User: How does this starting minibinder sit on its target, the DUF192 domain-containing protein from Notoacmeibacter?

Target: MPAPGEPMILSTDPVPLTVEGRDDIAIMVEIATTPVETAAGLMFRKQMDNDHGMLFAFDRESRRSFWMRNTVMPLDIIFVRADGKVDSIRRGKPLDETPLRSDGKVRYVLELKAGQADAFGIEDGVVLRHPVIGG

Starting design: KISKEVVRDFAKSHMADVFDLDDARAQLKIIKKHLKEGKYSGLTKEGYEEFAKVFEELLEEKERQ

Predicted structure:
Amino acid sequence: MPAPGEPMILSTDPVPLTVEGRDDIAIMVEIATTPVETAAGLMFRKQMDNDHGMLFAFDRESRRSFWMRNTVMPLDIIFVRADGKVDSIRRGKPLDETPLRSDGKVRYVLELKAGQADAFGIEDGVVLRHPVIGG
Amino acid sequence: KISKEVVRDFAKSHMADVFDLDDARAQLKIIKKHLKEGKYSGLTKEGYEEFAKVFEELLEEKERQ
Repeated sequence: MPAPGEPMILSTDPVPLTVEGRDDIAIMVEIATTPVETAAGLMFRKQMDNDHGMLFAFDRESRRSFWMRNTVMPLDIIFVRADGKVDSIRRGKPLDETPLRSDGKVRYVLELKAGQADAFGIEDGVVLRHPVIGG
Repeated sequence: KISKEVVRDFAKSHMADVFDLDDARAQLKIIKKHLKEGKYSGLTKEGYEEFAKVFEELLEEKERQ
């Protein structure tokens, strides 16, 4: 059972995240940038639309580890390099605190409902676009 | 009001997001800047102070390894 708590709800950014080469895909994102926002993430969140995600933006590239502590929705966790190229993708199991690690150095993480990375054709080497990516 | 335990969980989660010591130091710098600016990301001042304290303690532990 997750610890009692309220999910963090951020404003949905007006610009969709897109997949290079796929004009038919638009992913609406909440953007987490502060230390508290990136720490909270999707904890306690019970529902999210299939075309919705959370984009975590950091101020430098680093190897990163994410986990599913207090996170009850199964997720696709997509590690993204500074240039927008997908580094690696992990499946997050609800409440599993085993660290999920990027392969290399990344500056962004995109979290989607489990299965949506595949549905959107997001795999290693695919380029994601958003004004935040590359800034 | 968010409990100290939840705030400590946030700090531990944020440290788990950062492996590079330089990155962790950069994050602490941002945390302290936000504390001075009164930007608590939805926490009380006391809660943010606890977040900052725990993050700094975790960084010190990481630096000793």

Reply: The binder has 65 residues and three helices, and the model cannot place it on the target with any confidence. All structures and binding effects here come from computation, not measurement. Each round tests replacements in the binder against the reference, the best design so far.

User: What happens with Ile31 to Tyr, Tyr48 to Ile and Phe51 to Leu?

Reply: This variant is predicted to bind worse, so the start remains the reference. Helix 2 gains an aromatic ring at position 31, while helix 3 trades rings for aliphatic side chains. Neither design has a reliable placement, so contacts cannot explain the difference.

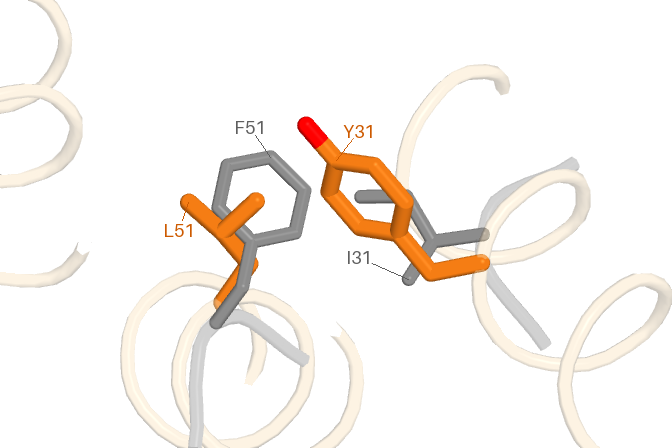
Binder Phe51 to Leu and Ile31 to Tyr, with the old binder overlaid on the new pose, old side chains gray and new ones orange; target residues, otherwise blue, are too distant to draw. These views use one predicted model apiece and draw its polar contacts as dashes; only those that persist from model to model count as bonds in the text.

User: And Asp17 to Gln?

Reply: The design is far more likely to bind, by the model, and becomes the reference. It now has a defined pose. Gln17, in helix 1, hydrogen bonds to the side chain and backbone of target Thr38 and packs against Thr38, Phe58 and Phe66. Its own backbone bonds to target Arg64 and the Ser65 backbone. A longer, neutral amide probably suits this partly aromatic site better than a short, charged carboxylate.

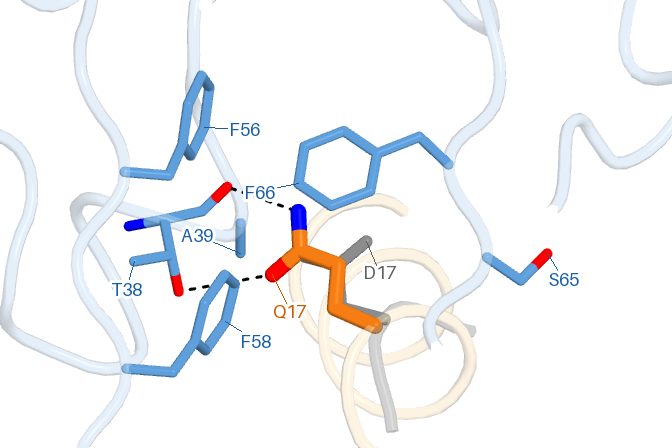
Binder Asp17 to Gln, with target Thr38, Phe58, Ser65 and Phe66.

User: What about Asp23 to Glu?

Reply: It is predicted to be tolerated, with no real change, and the reference stays. In helix 2, Asp23 forms salt bridges with target Arg60 and Arg64. Glu23 keeps the Arg64 bridge but only rests against Arg60, and binder Phe19 loses contact with target Arg64. Either acid appears to serve.

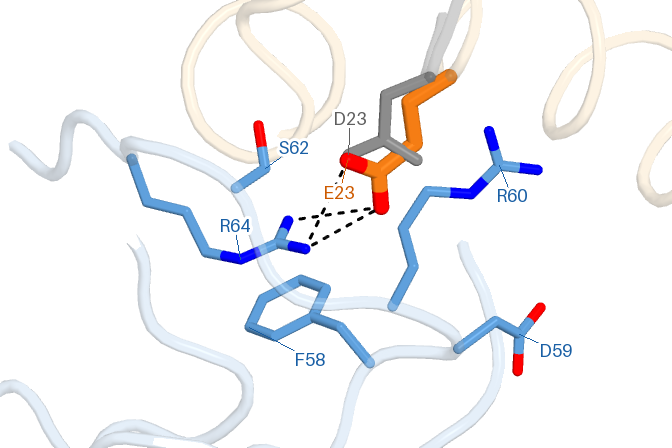
Binder Asp23 to Glu, with target Arg60 and Arg64.

User: How does Gln17 to Glu fare?

Reply: It is predicted to bind far worse, so Gln17 stays. Glutamate preserves the packing and the bond to the target's Thr38 side chain, but loses the bonds to the Thr38 backbone and Arg64. Binder Phe19 also leaves target Arg64 and Ser65, and new bonds from binder Ser13 and His14 do not compensate. The shapes are nearly identical, which suggests that the site needs the amide's hydrogen bond donor and disfavors a negative charge.

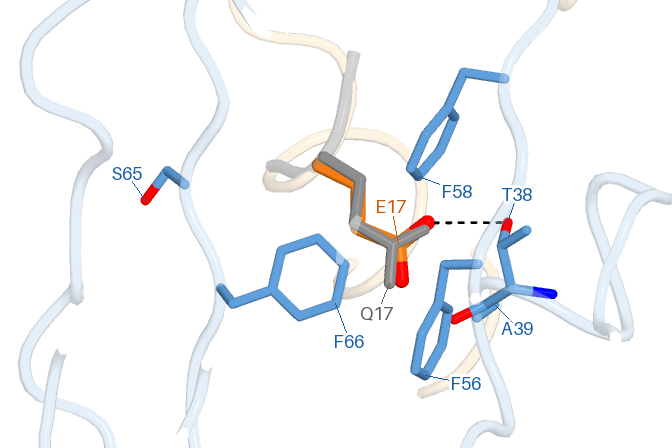
Binder Gln17 to Glu, with target Thr38, Phe58 and Phe66.

User: What of Asp9 to Glu, Ser41 to Lys and Phe51 to Val?

Reply: Together they are predicted to be very damaging and are dropped. In the reference, Asp9 in helix 1 pairs with target Arg69 and bonds to Asn70, the binder's loop residue Ser41 bonds to target Thr34, and binder Phe51 covers target Pro35 and Val36. The variant has no dependable pose, and the blame cannot be divided.

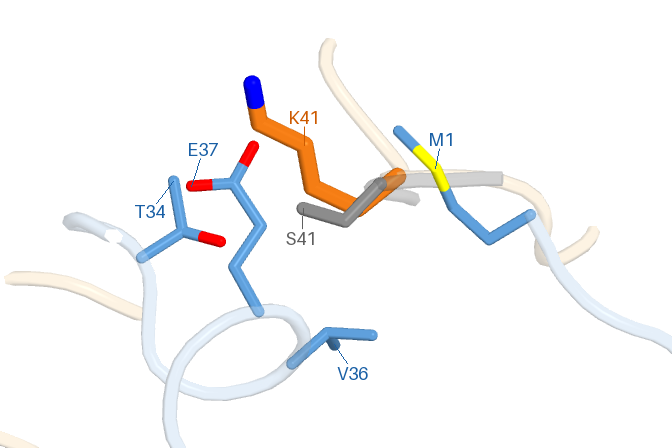
Binder Ser41 to Lys, with target Thr34, Val36 and Glu37.

User: And Ser13 to Phe, Gln17 to Ser and Tyr48 to Leu?

Reply: By the model, this design is far less likely to bind, and the reference holds. Phe13, in helix 1, touches more of the target but gives up serine's hydrogen bond to target Trp67. Ser17 loses glutamine's network around target Thr38, probably for lack of reach, and Leu48 only grazes target Val36, where tyrosine packs. Any of these losses could contribute.

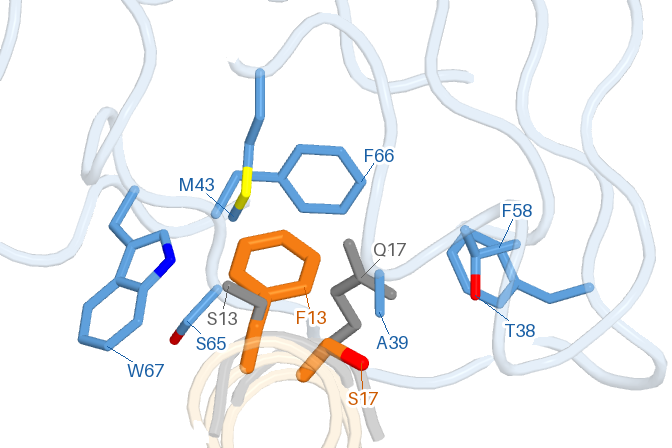
Binder Gln17 to Ser and Ser13 to Phe, with target Thr38, Ala39, Phe66 and Trp67.

User: What comes of Ile31 to Tyr, Leu43 to Gly and Phe51 to Met?

Reply: Predicted binding is much worse, so none is kept. The reference's Ile31, Leu43 and Phe51 cluster around target Pro35 and Val36, whereas the variant finds no settled position. Tyrosine may crowd that cluster, glycine may loosen the loop, or methionine may fill the ring's space poorly.

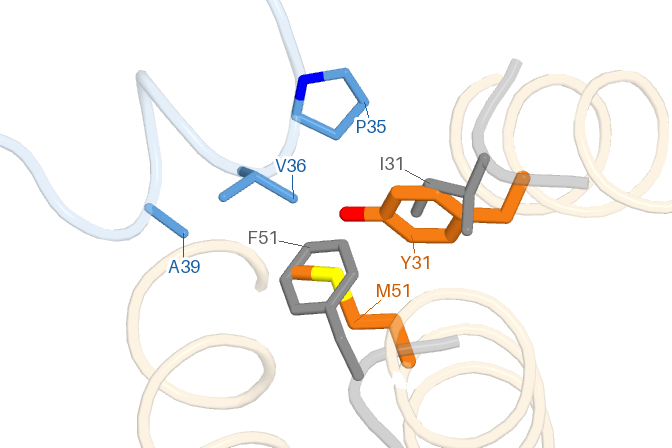
Binder Phe51 to Met and Ile31 to Tyr, with target Pro35, Val36 and Ala39.

User: What does Phe51 to Gln do alone?

Reply: It is predicted to be severely damaging, and Phe51 stays. Without the ring against target Pro35 and Val36, the model no longer places the binder reliably. This round isolates the position: a polar amide seems a poor partner for that nonpolar patch, and it may also disturb packing between the binder's helices.

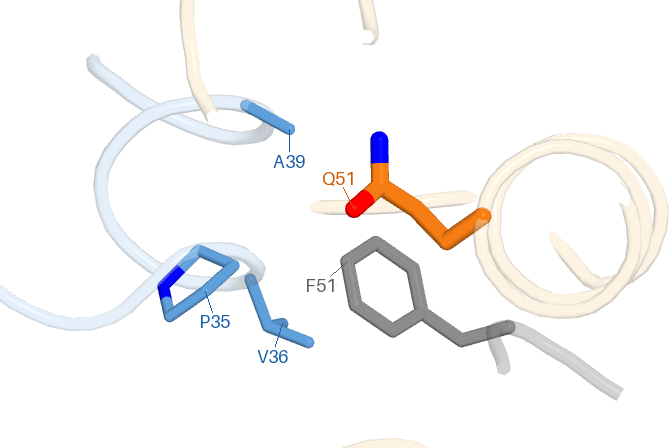
Binder Phe51 to Gln, with target Pro35, Val36 and Ala39.

User: How about Lys12 to Met, Asp20 to Asn and Phe51 to Thr?

Reply: The combination is far less likely to bind, by the model, and is set aside. In the reference, binder Lys12 lies against target Trp67, near the like charge of Arg69, while binder Asp20 merely brushes target Ser62. The variant's pose is uncertain. Losing Phe51 is a plausible cause, given the previous round, though threonine is not tested alone.

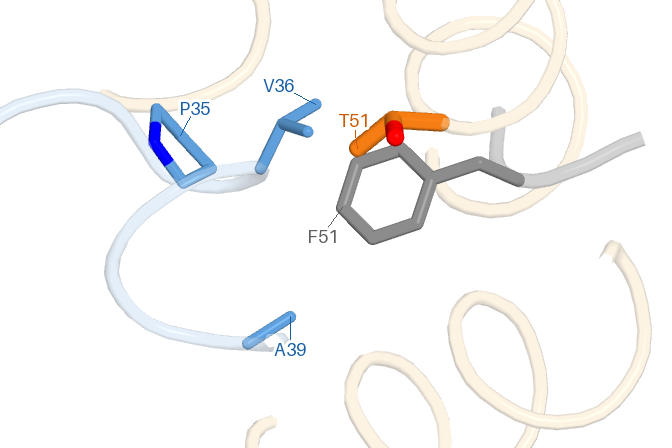
Binder Phe51 to Thr, with target Pro35, Val36 and Ala39.

User: And Ile2 to Tyr?

Reply: This design is predicted to bind better and becomes the reference. Ile2, in the binder's N-terminal loop, has no lasting target contact. Tyr2 lies against target Glu6 and Met8 and hydrogen bonds to their backbone, so its ring and hydroxyl seem to add a foothold. Elsewhere, binder Ser13 bonds to the backbone of target Ala39, binder His14 meets that same alanine, and binder Gln27 bonds to target Asp59.

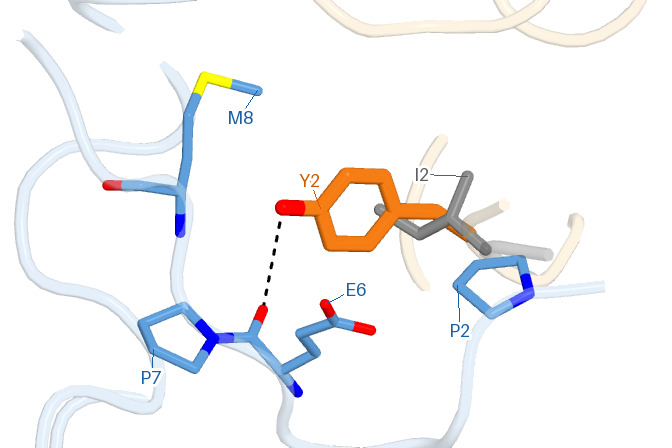
Binder Ile2 to Tyr, with target Glu6, Pro7 and Met8.

User: What follows from Ala26 to Tyr, Ile31 to Leu and Phe51 to Trp?

Reply: They are predicted to be highly damaging, leaving the reference in place. Beforehand, Ala26 in helix 2 skims target Arg60, and binder Ile31 and Phe51 meet target Pro35. Afterward there is no trustworthy pose. Added bulk or altered branching may spoil the fit, but the effects cannot be separated.

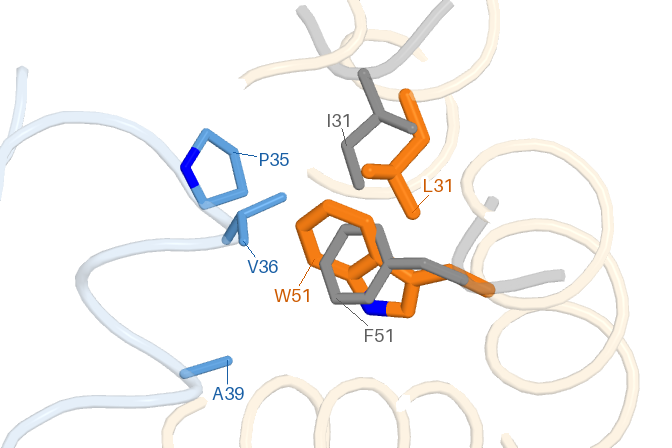
Binder Phe51 to Trp and Ile31 to Leu, with target Pro35, Val36 and Ala39.

User: What about His14 to Thr, Gln17 to Leu and Val18 to Gln?

Reply: The variant is predicted to bind far worse and is not kept. Thr14 loses histidine's bond to target Thr38 and hardly reaches Pro35 and Ala39. Binder Leu17 retains only packing with target Phe66, and binder Gln18 loses valine's faint contact with target Arg64. Leucine's side chain cannot hydrogen bond, which fits a need for the amide, though its companions may share responsibility.

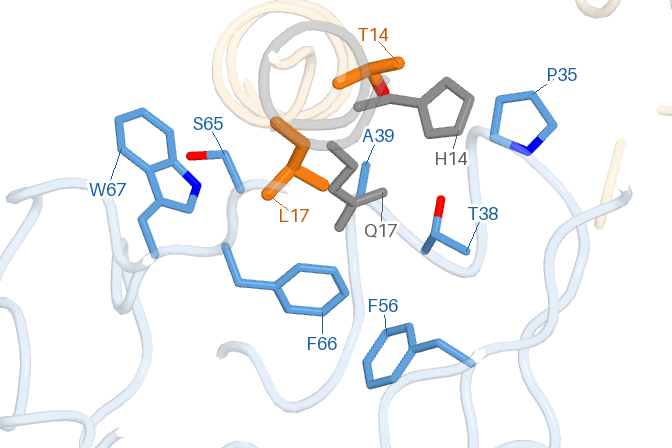
Binder Gln17 to Leu and His14 to Thr, with target Pro35, Thr38, Ala39 and Phe66.

User: And Asp9 to Ala, Ile30 to Val and Ile31 to Val?

Reply: Binding is less likely, by the model, so the reference stands. The valines in helix 2 still touch target Pro35. Binder Ala9 stays against target Arg69 but loses the salt bridge and the bond to Asn70, and binder Ser13 loses its bond to target Ala39. The missing carboxylate is a likely cause, although the smaller valines could matter too.

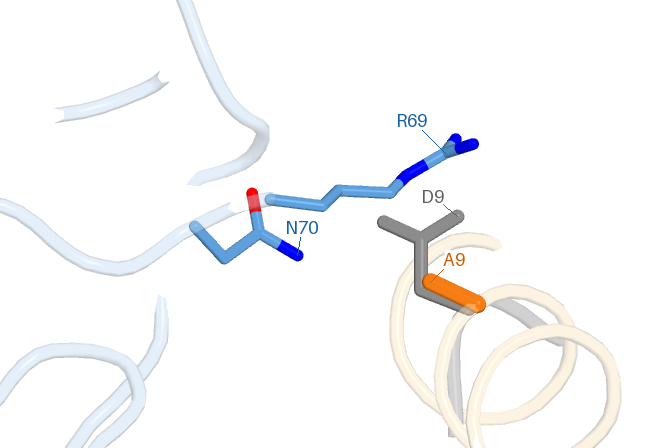
Binder Asp9 to Ala, with target Arg69 and Asn70.

User: How does Asp23 to Glu do now that Tyr2 is present?

Reply: It is predicted to bind about as well, and the reference keeps Asp23. Either acid rests on target Arg60 and pairs with Arg64. Small shifts elsewhere may cancel: binder Ala16 engages target Ser65 as binder Phe19 leaves it, and binder His14 parts from target Ala39.

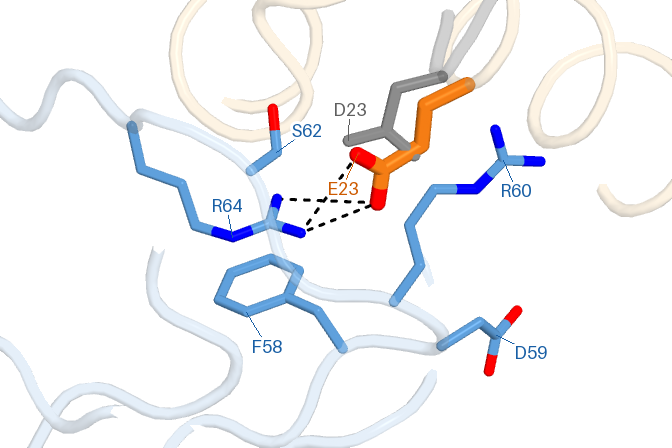
Binder Asp23 to Glu, with target Asp59, Arg60 and Arg64.

User: What does Asp9 to Trp give?

Reply: This replacement is predicted to be damaging, so Asp9 stays. The indole packs against target Trp67 and Arg69, but the salt bridge to Arg69 and the hydrogen bond to Asn70 disappear. Extra surface apparently does not repay those polar interactions.

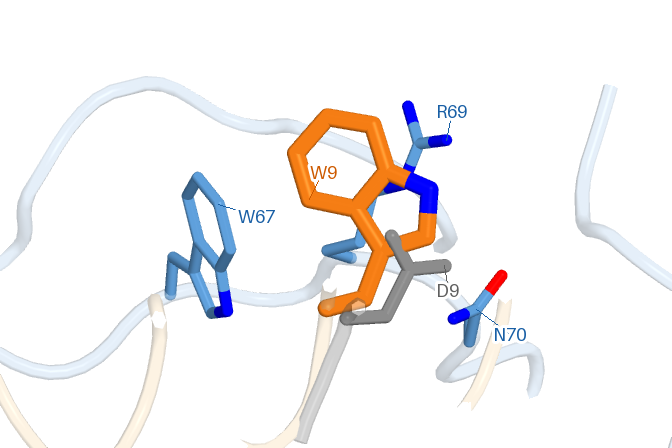
Binder Asp9 to Trp, with target Trp67, Arg69 and Asn70.

User: And Asp23 to Arg?

Reply: The design is much less likely to bind, by the model, and is dropped. Arg23 gains a salt bridge to target Asp59, but forfeits the pairing with Arg64 and brings positive charge close to Arg60. Binder Ser13, His14 and Phe19 also lose contacts. Since glutamate is tolerated here, the charge reversal is the probable problem.

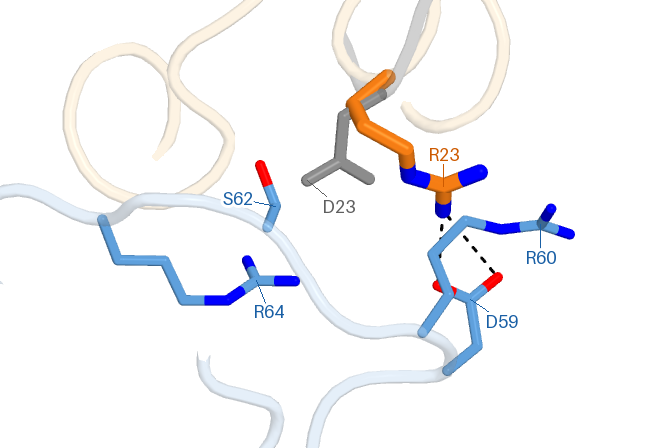
Binder Asp23 to Arg, with target Asp59, Arg60 and Arg64.

User: What happens with Ala16 to Leu, Phe19 to Glu and Asp23 to Glu?

Reply: The set is predicted to be advantageous and becomes the reference. Where Ala16 in helix 1 scarcely meets target Ser65, Leu16 bonds to it backbone to backbone and packs against target Ser65, Trp67 and Pro99. In the following binder loop, Glu19 gives up phenylalanine's packing on target Arg64 and Ser65, keeps Arg63 and adds a salt bridge to Arg101. Binder Glu23 preserves aspartate's contacts. Binder Glu5 also pairs with target Arg69, while binder His14 and Gln27 lose contacts. Glu23 alone changes little, so the gain probably comes from Leu16, Glu19 or both.

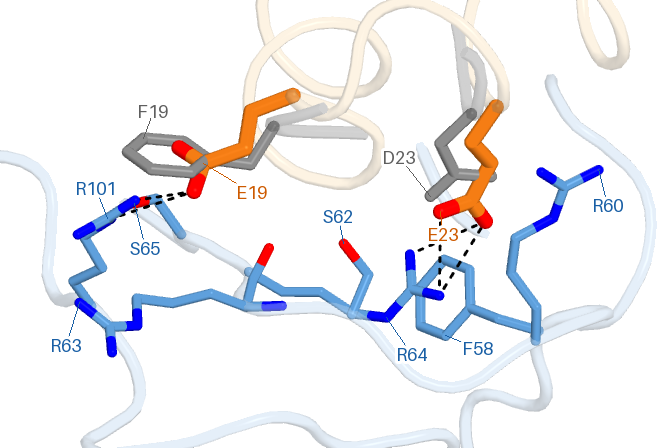
Binder Phe19 to Glu and Asp23 to Glu, with target Arg60, Arg63, Arg64 and Arg101.

User: How about His14 to Leu?

Reply: It is predicted to be tolerated without a clear gain, so His14 stays. Leucine keeps the contact with target Pro35 and loses the hydrogen bond to Thr38, while binder Phe51 picks up target Ala39. Histidine's bond therefore looks dispensable, or is offset by the new packing.

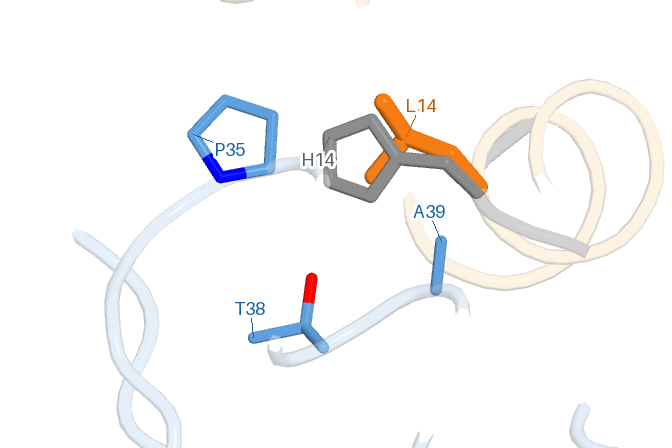
Binder His14 to Leu, with target Pro35, Thr38 and Ala39.

User: Which design is best overall?

Reply: The one carrying Ile2 to Tyr, Ala16 to Leu, Asp17 to Gln, Phe19 to Glu and Asp23 to Glu. It is predicted to bind far better than the start, with a confidently modelled interface.

Final design: KYSKEVVRDFAKSHMLQVEDLDEARAQLKIIKKHLKEGKYSGLTKEGYEEFAKVFEELLEEKERQ

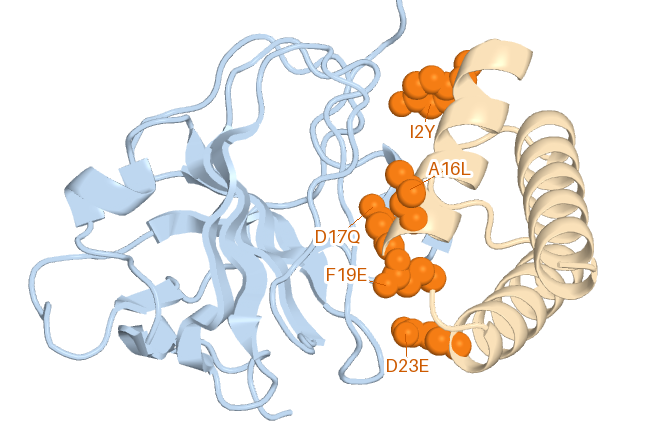
The whole final complex, with the target pale blue, the binder pale orange and side chains that differ from the start as orange spheres.

User: What does this target want from a binder?

Reply: The predictions favor glutamine at binder position 17, bonding to target Thr38 beside Phe58 and Phe66. Nearby, they favor a helix 1 in which Ser13 bonds to target Ala39 and Trp67, and binder Leu16 reaches target Trp67 and Pro99. Position 14 accepts histidine or leucine.

They also favor a hydrophobic cover for target Pro35 and Val36, made of binder Phe51 with Ile30, Ile31, Leu43 and Tyr48, though only Phe51 among these is tested alone. The target's arginines are met with acids: binder Glu5 and Asp9 for Arg69, Glu19 for Arg101, and either acid at 23 for Arg64. Tyrosine at position 2 extends the interface to target Glu6 and Met8.

The predictions argue against an acid at 17, a positive charge at 23, removing the acid at 9, and a polar residue at 51. Every variant lacking Phe51 fares worse, although most carry other replacements too.